Interviewer: The target is a dirigent protein from Triticum, with the sequence: MANFQITPRAAFVESNELNFRSLYLFHTPLGSNQNQSGIIDSNVTTGLGAAVVNNWPICDGPSPGATVVARAQGLHIYAGNWQNTFSITFEVERFKGSTLQVMGISVEEGEWAIVGGTGQFAMATGVIYKKFHEQRSEGNIIELTIHGFCPMVHR

The starting design is this minibinder: MSIEELEEELVELLEQFSDEQLEALEEHMEEKYPPEEAEKIKELIKIKTKEAKKKLAKKFSEAFVRKNVLLLAELRYAV

Computed backbone of the complex, before any changes:
């Protein structure tokens, strides 16, 4: 028999504030370093439904030799805007294997929502700010600022 | 979007790219697409006027035009 217990909690819970700055997402739709793949073309009549799988590295600097600290792995689907749904999977030792779960749309100088997390970022919420950094021949580089909150896990 | 609007958008997006981006696009088409499709984009890039580009684009299938509009828009505009 499953157990579905719900217990009231205090209104305020201690939390960590996440402030991750100077992160650079390498969006590379073209070339030998392509990091996304189209898997479904849009419906011809509606113009909707194109689906692309992304595996975008997030680096600690904007140069080709910068260290990859995380990857944005998931989907973007054309729904009149490109709707993004992906996990940021951390690879840097300090956060290795922890994730932030992200939803939003593709706009040049916009925001993505943090809708969850796992590991060290369990139950995270917040916002990711996007700032255009550089146009390249095969894609572009977007500077990310991650501002979030997650409950403090005492162990 | 009508096919005519998609054809116009395809041409307008190509006009905004640098020579370096156009070279990368040609290489991508050659690596990932059948030769016939790659040649369509390469021919379109070589044409100097928007009017002539639009005339050539009218010979392309709607599926091809739509796919490339979405690719070029993503390349031109950040995520």
């Amino acid at each position: 028999m499953a157990n579905f217990q719900i217990t009231p909690r205090a209104a305020f819970v201690e939390s960590n504030e996440l402030n991750f700055r100077s992160l650079y997402l390498f969006h590379t739709p073209l070339g030998s370093n392509q990091n996304q793949s189209g898997i479904i073309d849009s419906n011809v009549t509606t113009g909707l439904g194109a689906a692309v799988v992304n595996n975008w590295p997030i680096c600690d600097g904007p140069s080709p030799g910068a260290t990859v600290v995380a990857r944005a792995q998931g989907l973007h689907i054309y729904a009149g805007n490109w709707q993004n749904t992906f996990s940021i999977t951390f690879e840097v030792e300090r956060f290795k294997g922890s994730t932030l779960q992200v939803m939003g749309i593709s706009v040049e100088e916009g925001e993505w929502a943090i809708v969850g997390g796992t590991g060290q970022f369990a139950m995270a919420t917040g916002v990711i700010y996007k700032k255009f950094h550089e146009q390249r021949s095969e894609g572009n580089i977007i500077e990310l600022t991650i501002h979030g909150f997650c409950p403090m896990v005492h162990r | 979007m009508s096919i005519e609007e998609l054809e116009e958008e395809l041409v307008e997006l190509l006009e905004q790219f640098s020579d370096e981006q156009l070279e990368a696009l040609e290489e991508h088409m050659e690596e990932k697409y059948p030769p016939e499709e790659a040649e369509k984009i390469k021919e379109l890039i070589k044409i100097k006027t928007k009017e002539a580009k639009k005339k050539l684009a009218k010979k392309f299938s709607e599926a091809f035009v739509r796919k490339n509009v979405l690719l070029l828009a993503e390349l031109r505009y950040a995520v």

Designer: All the structures and binding effects discussed here are computed, and none has been measured.

Interviewer: The first mutant changes the binder's arginine 66 to methionine. The arginine, in helix 5, rests against the target's Gly47. Is that predicted to weaken or strengthen binding?

Designer: Strengthen it, so this becomes the working design. Met66 lies along the target's Thr45, Thr46 and Gly47. The binder's Leu6 and Glu62 also reach Thr45, and its Lys32 gains a hydrogen bond to the target's Gln34. A flexible, uncharged chain probably suits this threonine-bearing loop better than a charged one.

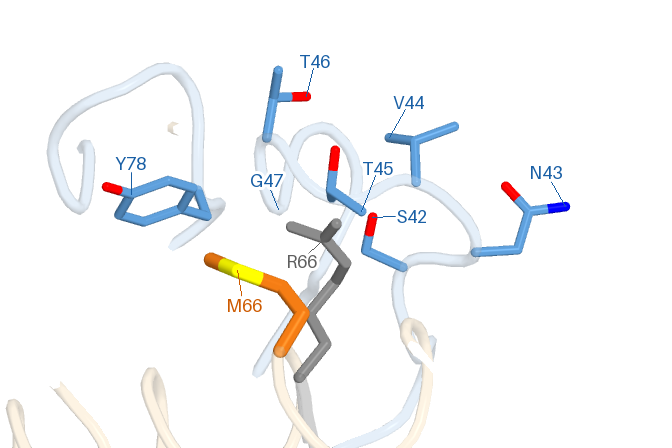
Arginine 66 to methionine beside the target's Ser42 to Gly47 and Tyr78, with the old side chain gray, the new one orange and target residues blue. Only one of the repeated predictions is pictured each time, with dashes for its possible hydrogen bonds; the text follows the consensus of the predictions, so the two can differ.

Interviewer: Next is alanine 73 to glutamine, where the alanine has no lasting contact with the target. If built, would this mutant be expected to bind better than the working design?

Designer: Probably not; they'd be even, so we keep Ala73. The glutamine finds no steady partner either. A backbone hydrogen bond from the binder's Leu75 to the target's Asn140 disappears, at no apparent cost.

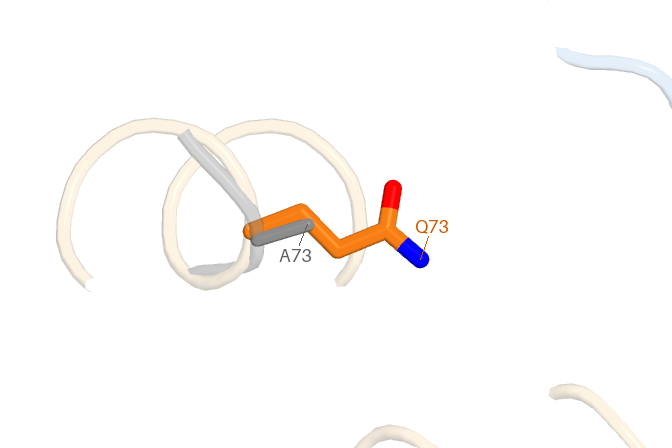
Alanine 73 to glutamine, with no target residue near enough to show.

Interviewer: In helix 2, Glu20 only grazes the target's Ser137. How would you describe the predicted impact on binding of glutamate 20 to isoleucine?

Designer: Negative, most likely, and the glutamate stays. Ile20 sits more firmly against Ser137, while the same Leu75 backbone bond is lost. That loss was harmless before, so the contacts don't settle the cause. Perhaps this polar edge is a poor place for a greasy side chain.

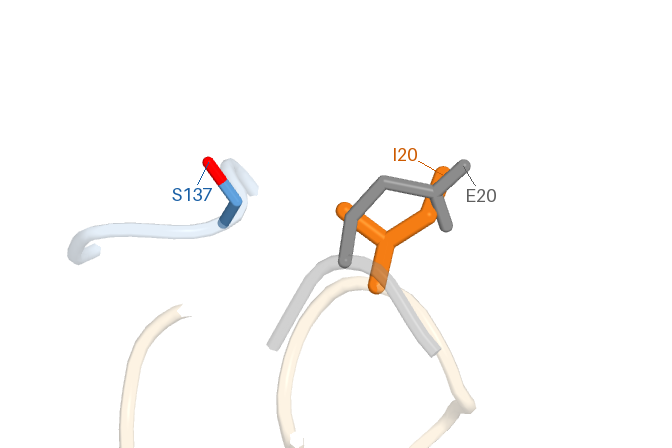
Glutamate 20 to isoleucine, next to the target's Ser137.

Interviewer: Ala24 leans on that same target serine. Judge alanine 24 to tyrosine: does predicted binding drop?

Designer: Yes, sharply, so we leave it out. The tyrosine touches the target's Leu30, Ser137 and Glu138, and the binder's Glu31 and Lys32 form new hydrogen bonds to the target's backbone. But Lys32 loses Gln34, and the binder's Glu74 loses its hold on the target's His27. I infer that the bulky ring shifts the binder, trading valuable contacts for poorer ones.

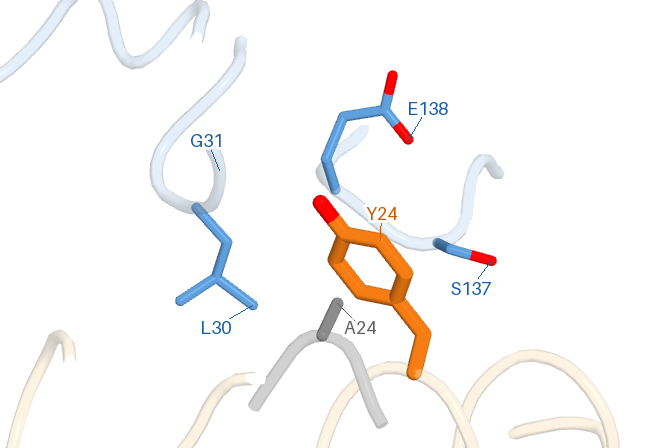
Alanine 24 to tyrosine, among the target's Leu30, Gly31, Ser137 and Glu138.

Interviewer: Back in helix 5, Leu71 just brushes the target's Leu30. With leucine 71 to phenylalanine, is computed binding increased, decreased or unchanged?

Designer: Essentially unchanged, and Leu71 remains. The ring settles against the target's Pro29 and Leu30, and the binder's Glu74 moves against the target's His76. There seems to be room for an aromatic group, but no reward for it.

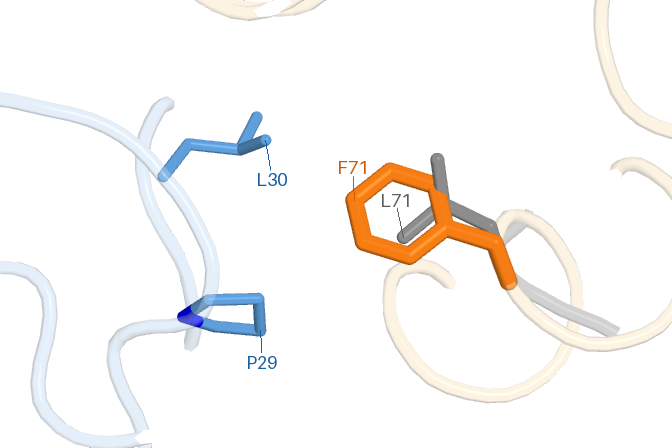
Leucine 71 to phenylalanine, facing the target's Pro29 and Leu30.

Interviewer: Now take leucine 75 to valine. The leucine contacts the target's Pro29 and Leu30, and its backbone hydrogen-bonds to Gln135 and Asn140. Is predicted binding diminished?

Designer: No, it is enhanced, and Val75 joins Met66 in the working design. Valine keeps both nonpolar contacts and the Gln135 bond, though not the one to Asn140. The binder's His28 gains a hydrogen bond to the backbone of the target's Gly31. The shorter side chain may let that loop nestle closer.

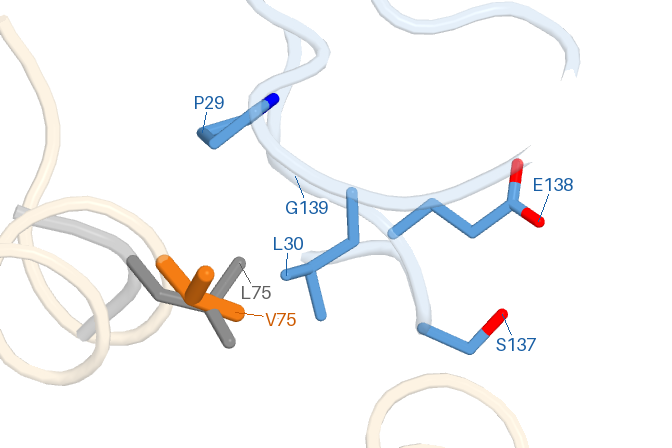
Leucine 75 to valine, with the target's Pro29, Leu30 and Ser137 to Gly139.

Interviewer: The binder's Glu74 lies against the target's His27 and hydrogen-bonds to His27, Gln36 and His76. Should we expect glutamate 74 to leucine to weaken or strengthen binding?

Designer: Weaken it greatly, so it is set aside. Leucine touches the target's Val52 and Trp82, but only its backbone can bond to His27. Elsewhere some contacts form, while the binder's His28 and Lys32 lose their hydrogen bonds. Nonpolar contact apparently cannot make up for leaving the glutamate's polar partners unpaired.

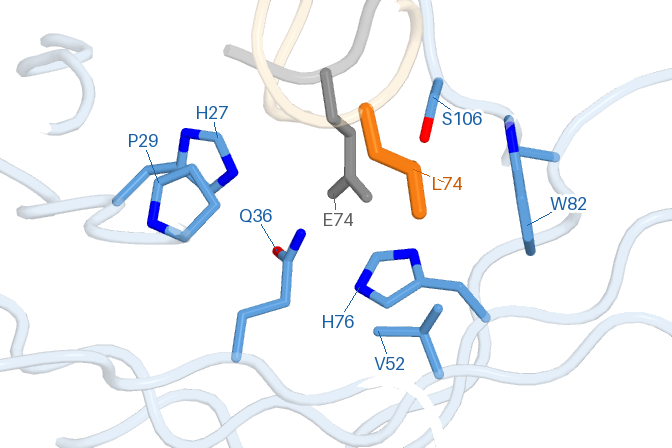
Glutamate 74 to leucine, amid target residues including His27, Gln36, Val52, His76 and Trp82.

Interviewer: Suppose that glutamate, with the same partners, gives way to something smaller: glutamate 74 to valine. Would that mutant be predicted to outbind the working design?

Designer: Probably not; it would fall far short, and we keep the glutamate. Valine touches the target's Trp82 and bonds to His27 through its backbone, leaving Gln36 and His76 without it. Two nonpolar shapes faring so poorly suggests that the missing carboxylate is the problem.

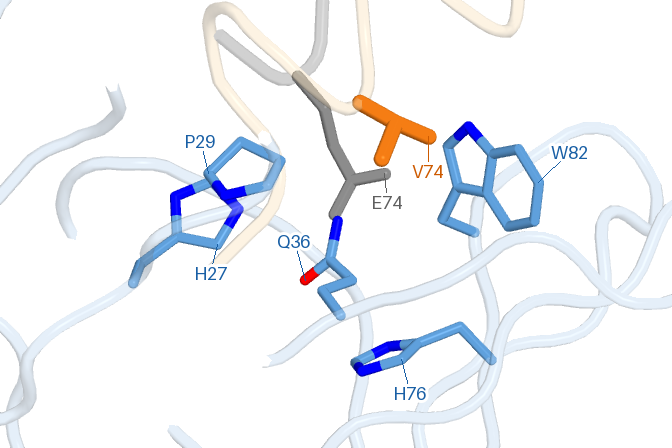
Glutamate 74 to valine, near the target's His27, Pro29, Gln36, His76 and Trp82.

Interviewer: One turn back along the helix, Leu70 sits against the target's Tyr78 and Trp82. What impact on binding is modelled for leucine 70 to valine?

Designer: A negative one, so Leu70 stays. Valine still reaches both rings, but the binder's Leu6, His28 and Lys32 lose contacts, despite small gains elsewhere. Leucine's longer reach may cover this aromatic patch without pulling the binder out of position.

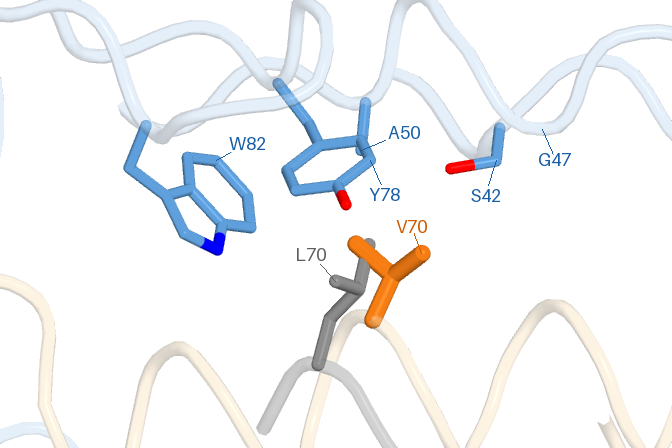
Leucine 70 to valine, by the target's Ser42, Gly47, Ala50, Tyr78 and Trp82.

Interviewer: The binder's Lys67 forms a salt bridge with the target's Asp41. With lysine 67 to glutamate, does computed binding drop?

Designer: Yes, it drops, and the lysine is retained. Glu67 still touches Asp41, which puts negative charges side by side. Swapping attraction for repulsion is the likely reason.

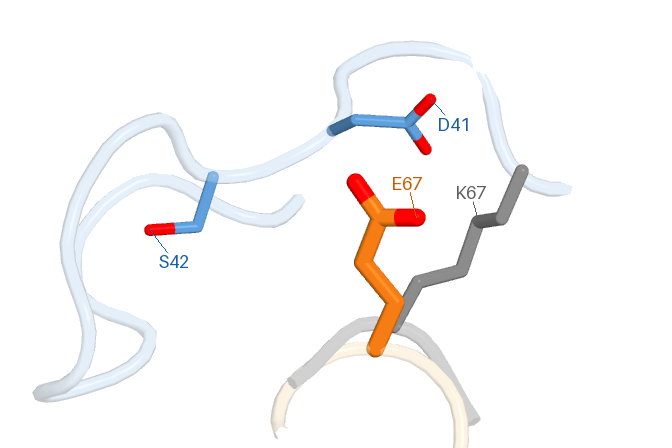
Lysine 67 to glutamate, opposite the target's Asp41 and Ser42.

Interviewer: Glu26, in helix 2, makes no steady contact with the target. How would you classify the predicted effect of glutamate 26 to alanine on binding?

Designer: Greatly decreased, so Glu26 stays. The mutant cannot be placed on the target with any confidence, which leaves no contacts to explain the result. The glutamate might support the binder's own structure, but that is a guess.

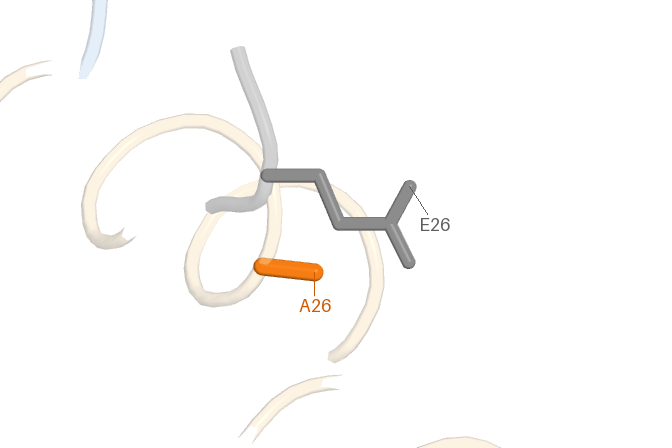
Glutamate 26 to alanine, with no target residue close enough to appear.

Interviewer: The binder's Tyr77 lightly touches the target's His27, Glu108 and Asn140. Is modelled binding diminished by tyrosine 77 to phenylalanine?

Designer: No, it is about the same, and the replacement isn't adopted. Phe77 makes a backbone hydrogen bond to Asn140. The tyrosine's hydroxyl appears to contribute little.

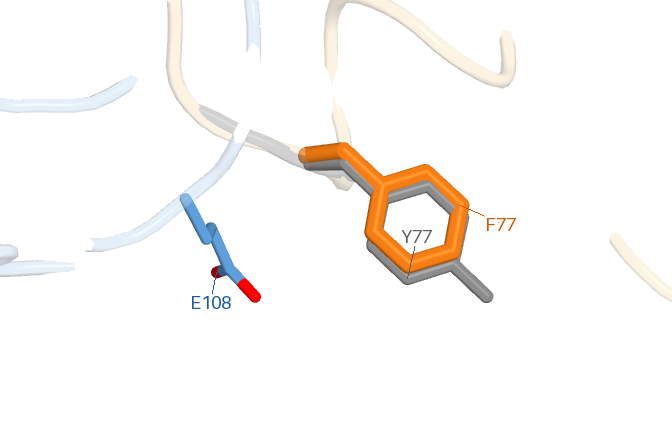
Tyrosine 77 to phenylalanine, beside the target's Glu108.

Interviewer: In the binder's short tail, Ala78 rests on the target's Phe132 and Ile142. Does alanine 78 to leucine weaken or strengthen predicted binding?

Designer: It weakens it badly, and we don't carry it forward. Leucine keeps Ile142 but leaves Phe132 for the target's His27, Trp56 and Trp112, which are the partners of the binder's Val79 in the starting design. The binder's Leu25, His28 and Lys32 all lose contacts. I suspect the larger side chain competes for valine's pocket and disturbs the whole fit.

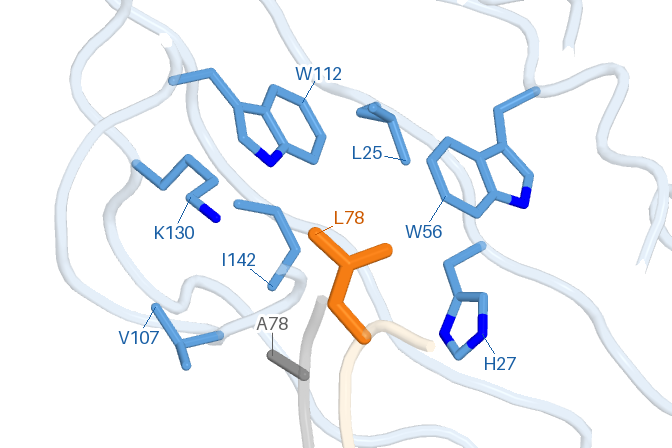
Alanine 78 to leucine, among target residues including His27, Trp56, Trp112 and Ile142.

Interviewer: Return to Glu74 and its bonds to the target's His27, Gln36 and His76. Would glutamate 74 to arginine be expected to beat the working design at binding?

Designer: No, it would most likely trail far behind, so Glu74 remains. Arginine hydrogen-bonds to the target's Gln36 and Ser106, and to His27 through its backbone. It touches His76 and Trp82, but the His76 hydrogen bond is gone. Taken with leucine and valine, this suggests that being polar is not enough. The histidines seem to favor a hydrogen-bond acceptor of glutamate's size and charge.

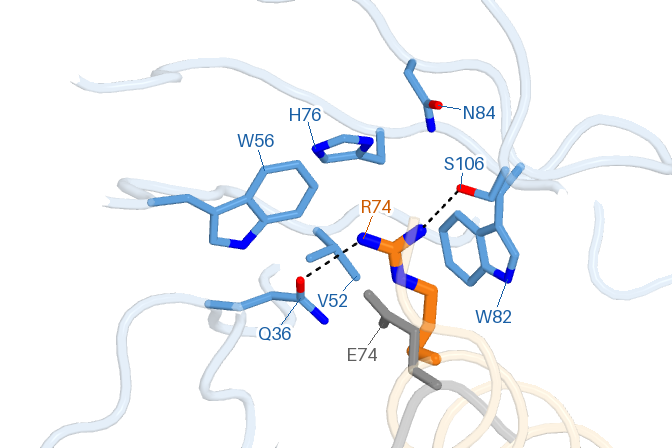
Glutamate 74 to arginine, amid target residues including Gln36, His76, Trp82 and Ser106.

Interviewer: What about the predicted impact of alanine 78 to threonine, at the spot against the target's Phe132 and Ile142?

Designer: Negligible, most likely, so the working design is unchanged. Threonine keeps both contacts and adds the target's Asn140, to which the backbone of the binder's Val75 also bonds. It is apparently compact enough to fit where the alanine does.

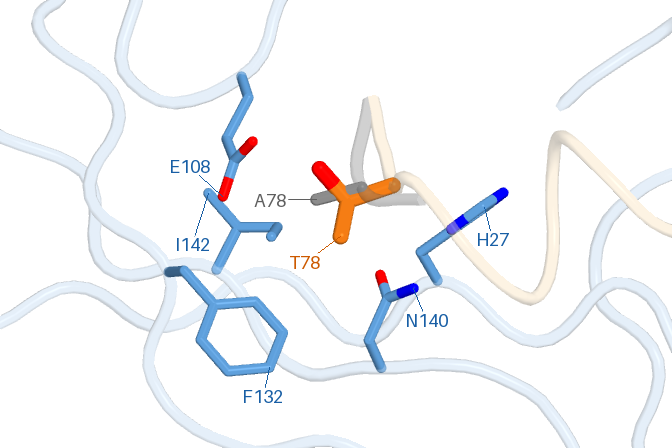
Alanine 78 to threonine, with the target's His27, Glu108, Phe132, Asn140 and Ile142.

Interviewer: Judge alanine 78 to glycine, which removes the methyl group touching those same two target residues. Does predicted binding drop?

Designer: No, it climbs, and Gly78 enters the working design. Glycine only skims the target's His27, Phe132, Asn140 and Ile142. However, the binder's Glu74 gains contact with the target's Trp82 and a backbone hydrogen bond to Asn140, and the binder's Gln21 meets the target's Gln135. With leucine harmful and threonine neutral, I infer that space or backbone freedom here helps the neighbors settle.

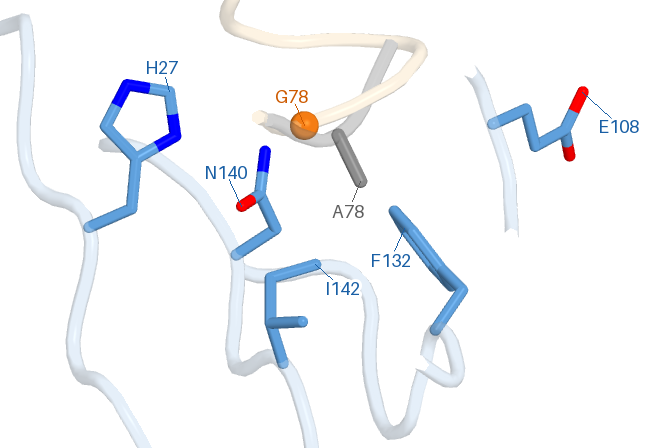
Alanine 78 to glycine, with the target's His27, Glu108, Phe132, Asn140 and Ile142.

Interviewer: In this working design, Leu71 lies against the target's Leu30. Does leucine 71 to isoleucine leave computed binding increased, decreased or unchanged?

Designer: Decreased, so we keep the leucine. Isoleucine hardly reaches Leu30. Since phenylalanine was tolerated earlier, the position may need bulk farther from the backbone, where isoleucine offers less.

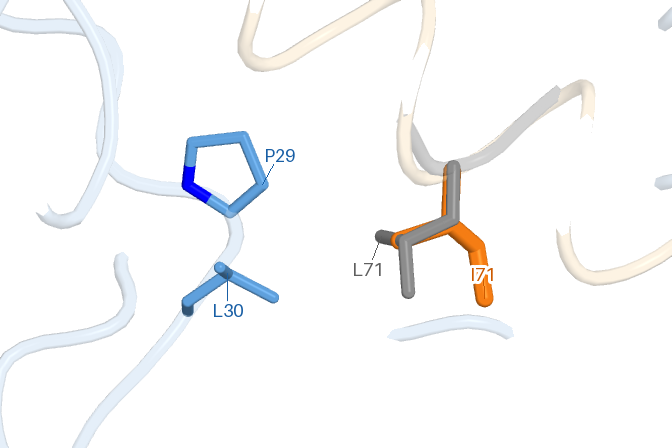
Leucine 71 to isoleucine, facing the target's Pro29 and Leu30.

Interviewer: Which design comes out best overall?

Designer: The one combining arginine 66 to methionine, leucine 75 to valine and alanine 78 to glycine. It is predicted to bind far better than the start, with a confidently modelled interface. Its sequence is: MSIEELEEELVELLEQFSDEQLEALEEHMEEKYPPEEAEKIKELIKIKTKEAKKKLAKKFSEAFVMKNVLLLAEVRYGV

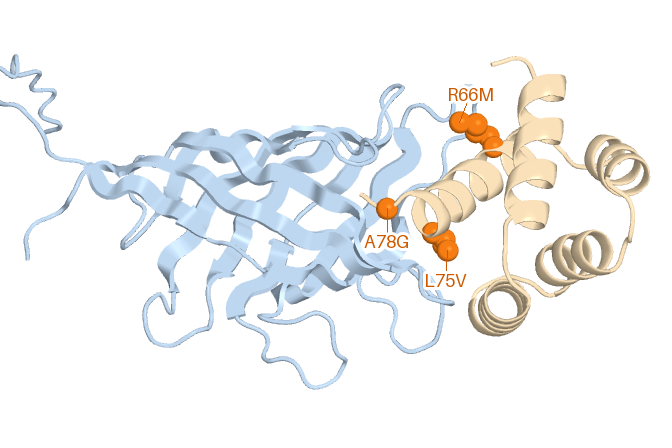
The whole final complex, with the target pale blue, the binder pale orange and the side chains that differ from the start as orange spheres.

Interviewer: What does this target want from a binder?

Designer: The predictions favor an interface carried mainly by helix 5. At its center is Glu74, set against the target's His27 and bonded to Gln36 and His76. Around it they favor Met66 along the target's Thr45 to Gly47, a positive Lys67 opposite Asp41, and Leu70 on Tyr78 and Trp82. The target's Pro29 and Leu30 patch suits leucine or phenylalanine at binder position 71 and a compact valine at 75. In the tail, glycine does best at 78, next to Val79, which meets the target's Trp56 and Trp112 but was never varied. From helix 2, His28 and Lys32 add hydrogen bonds, and a small Ala24 seems to preserve the fit.

The predictions argue against large side chains at binder positions 24 and 78, a negative charge at 67, valine at 70, isoleucine at 20 or 71, and giving up Glu74. They also favor keeping Glu26, although it has no steady partner on the target. Extra contact at the replaced residue is a poor guide by itself, so look at what the rest of the interface gains or loses.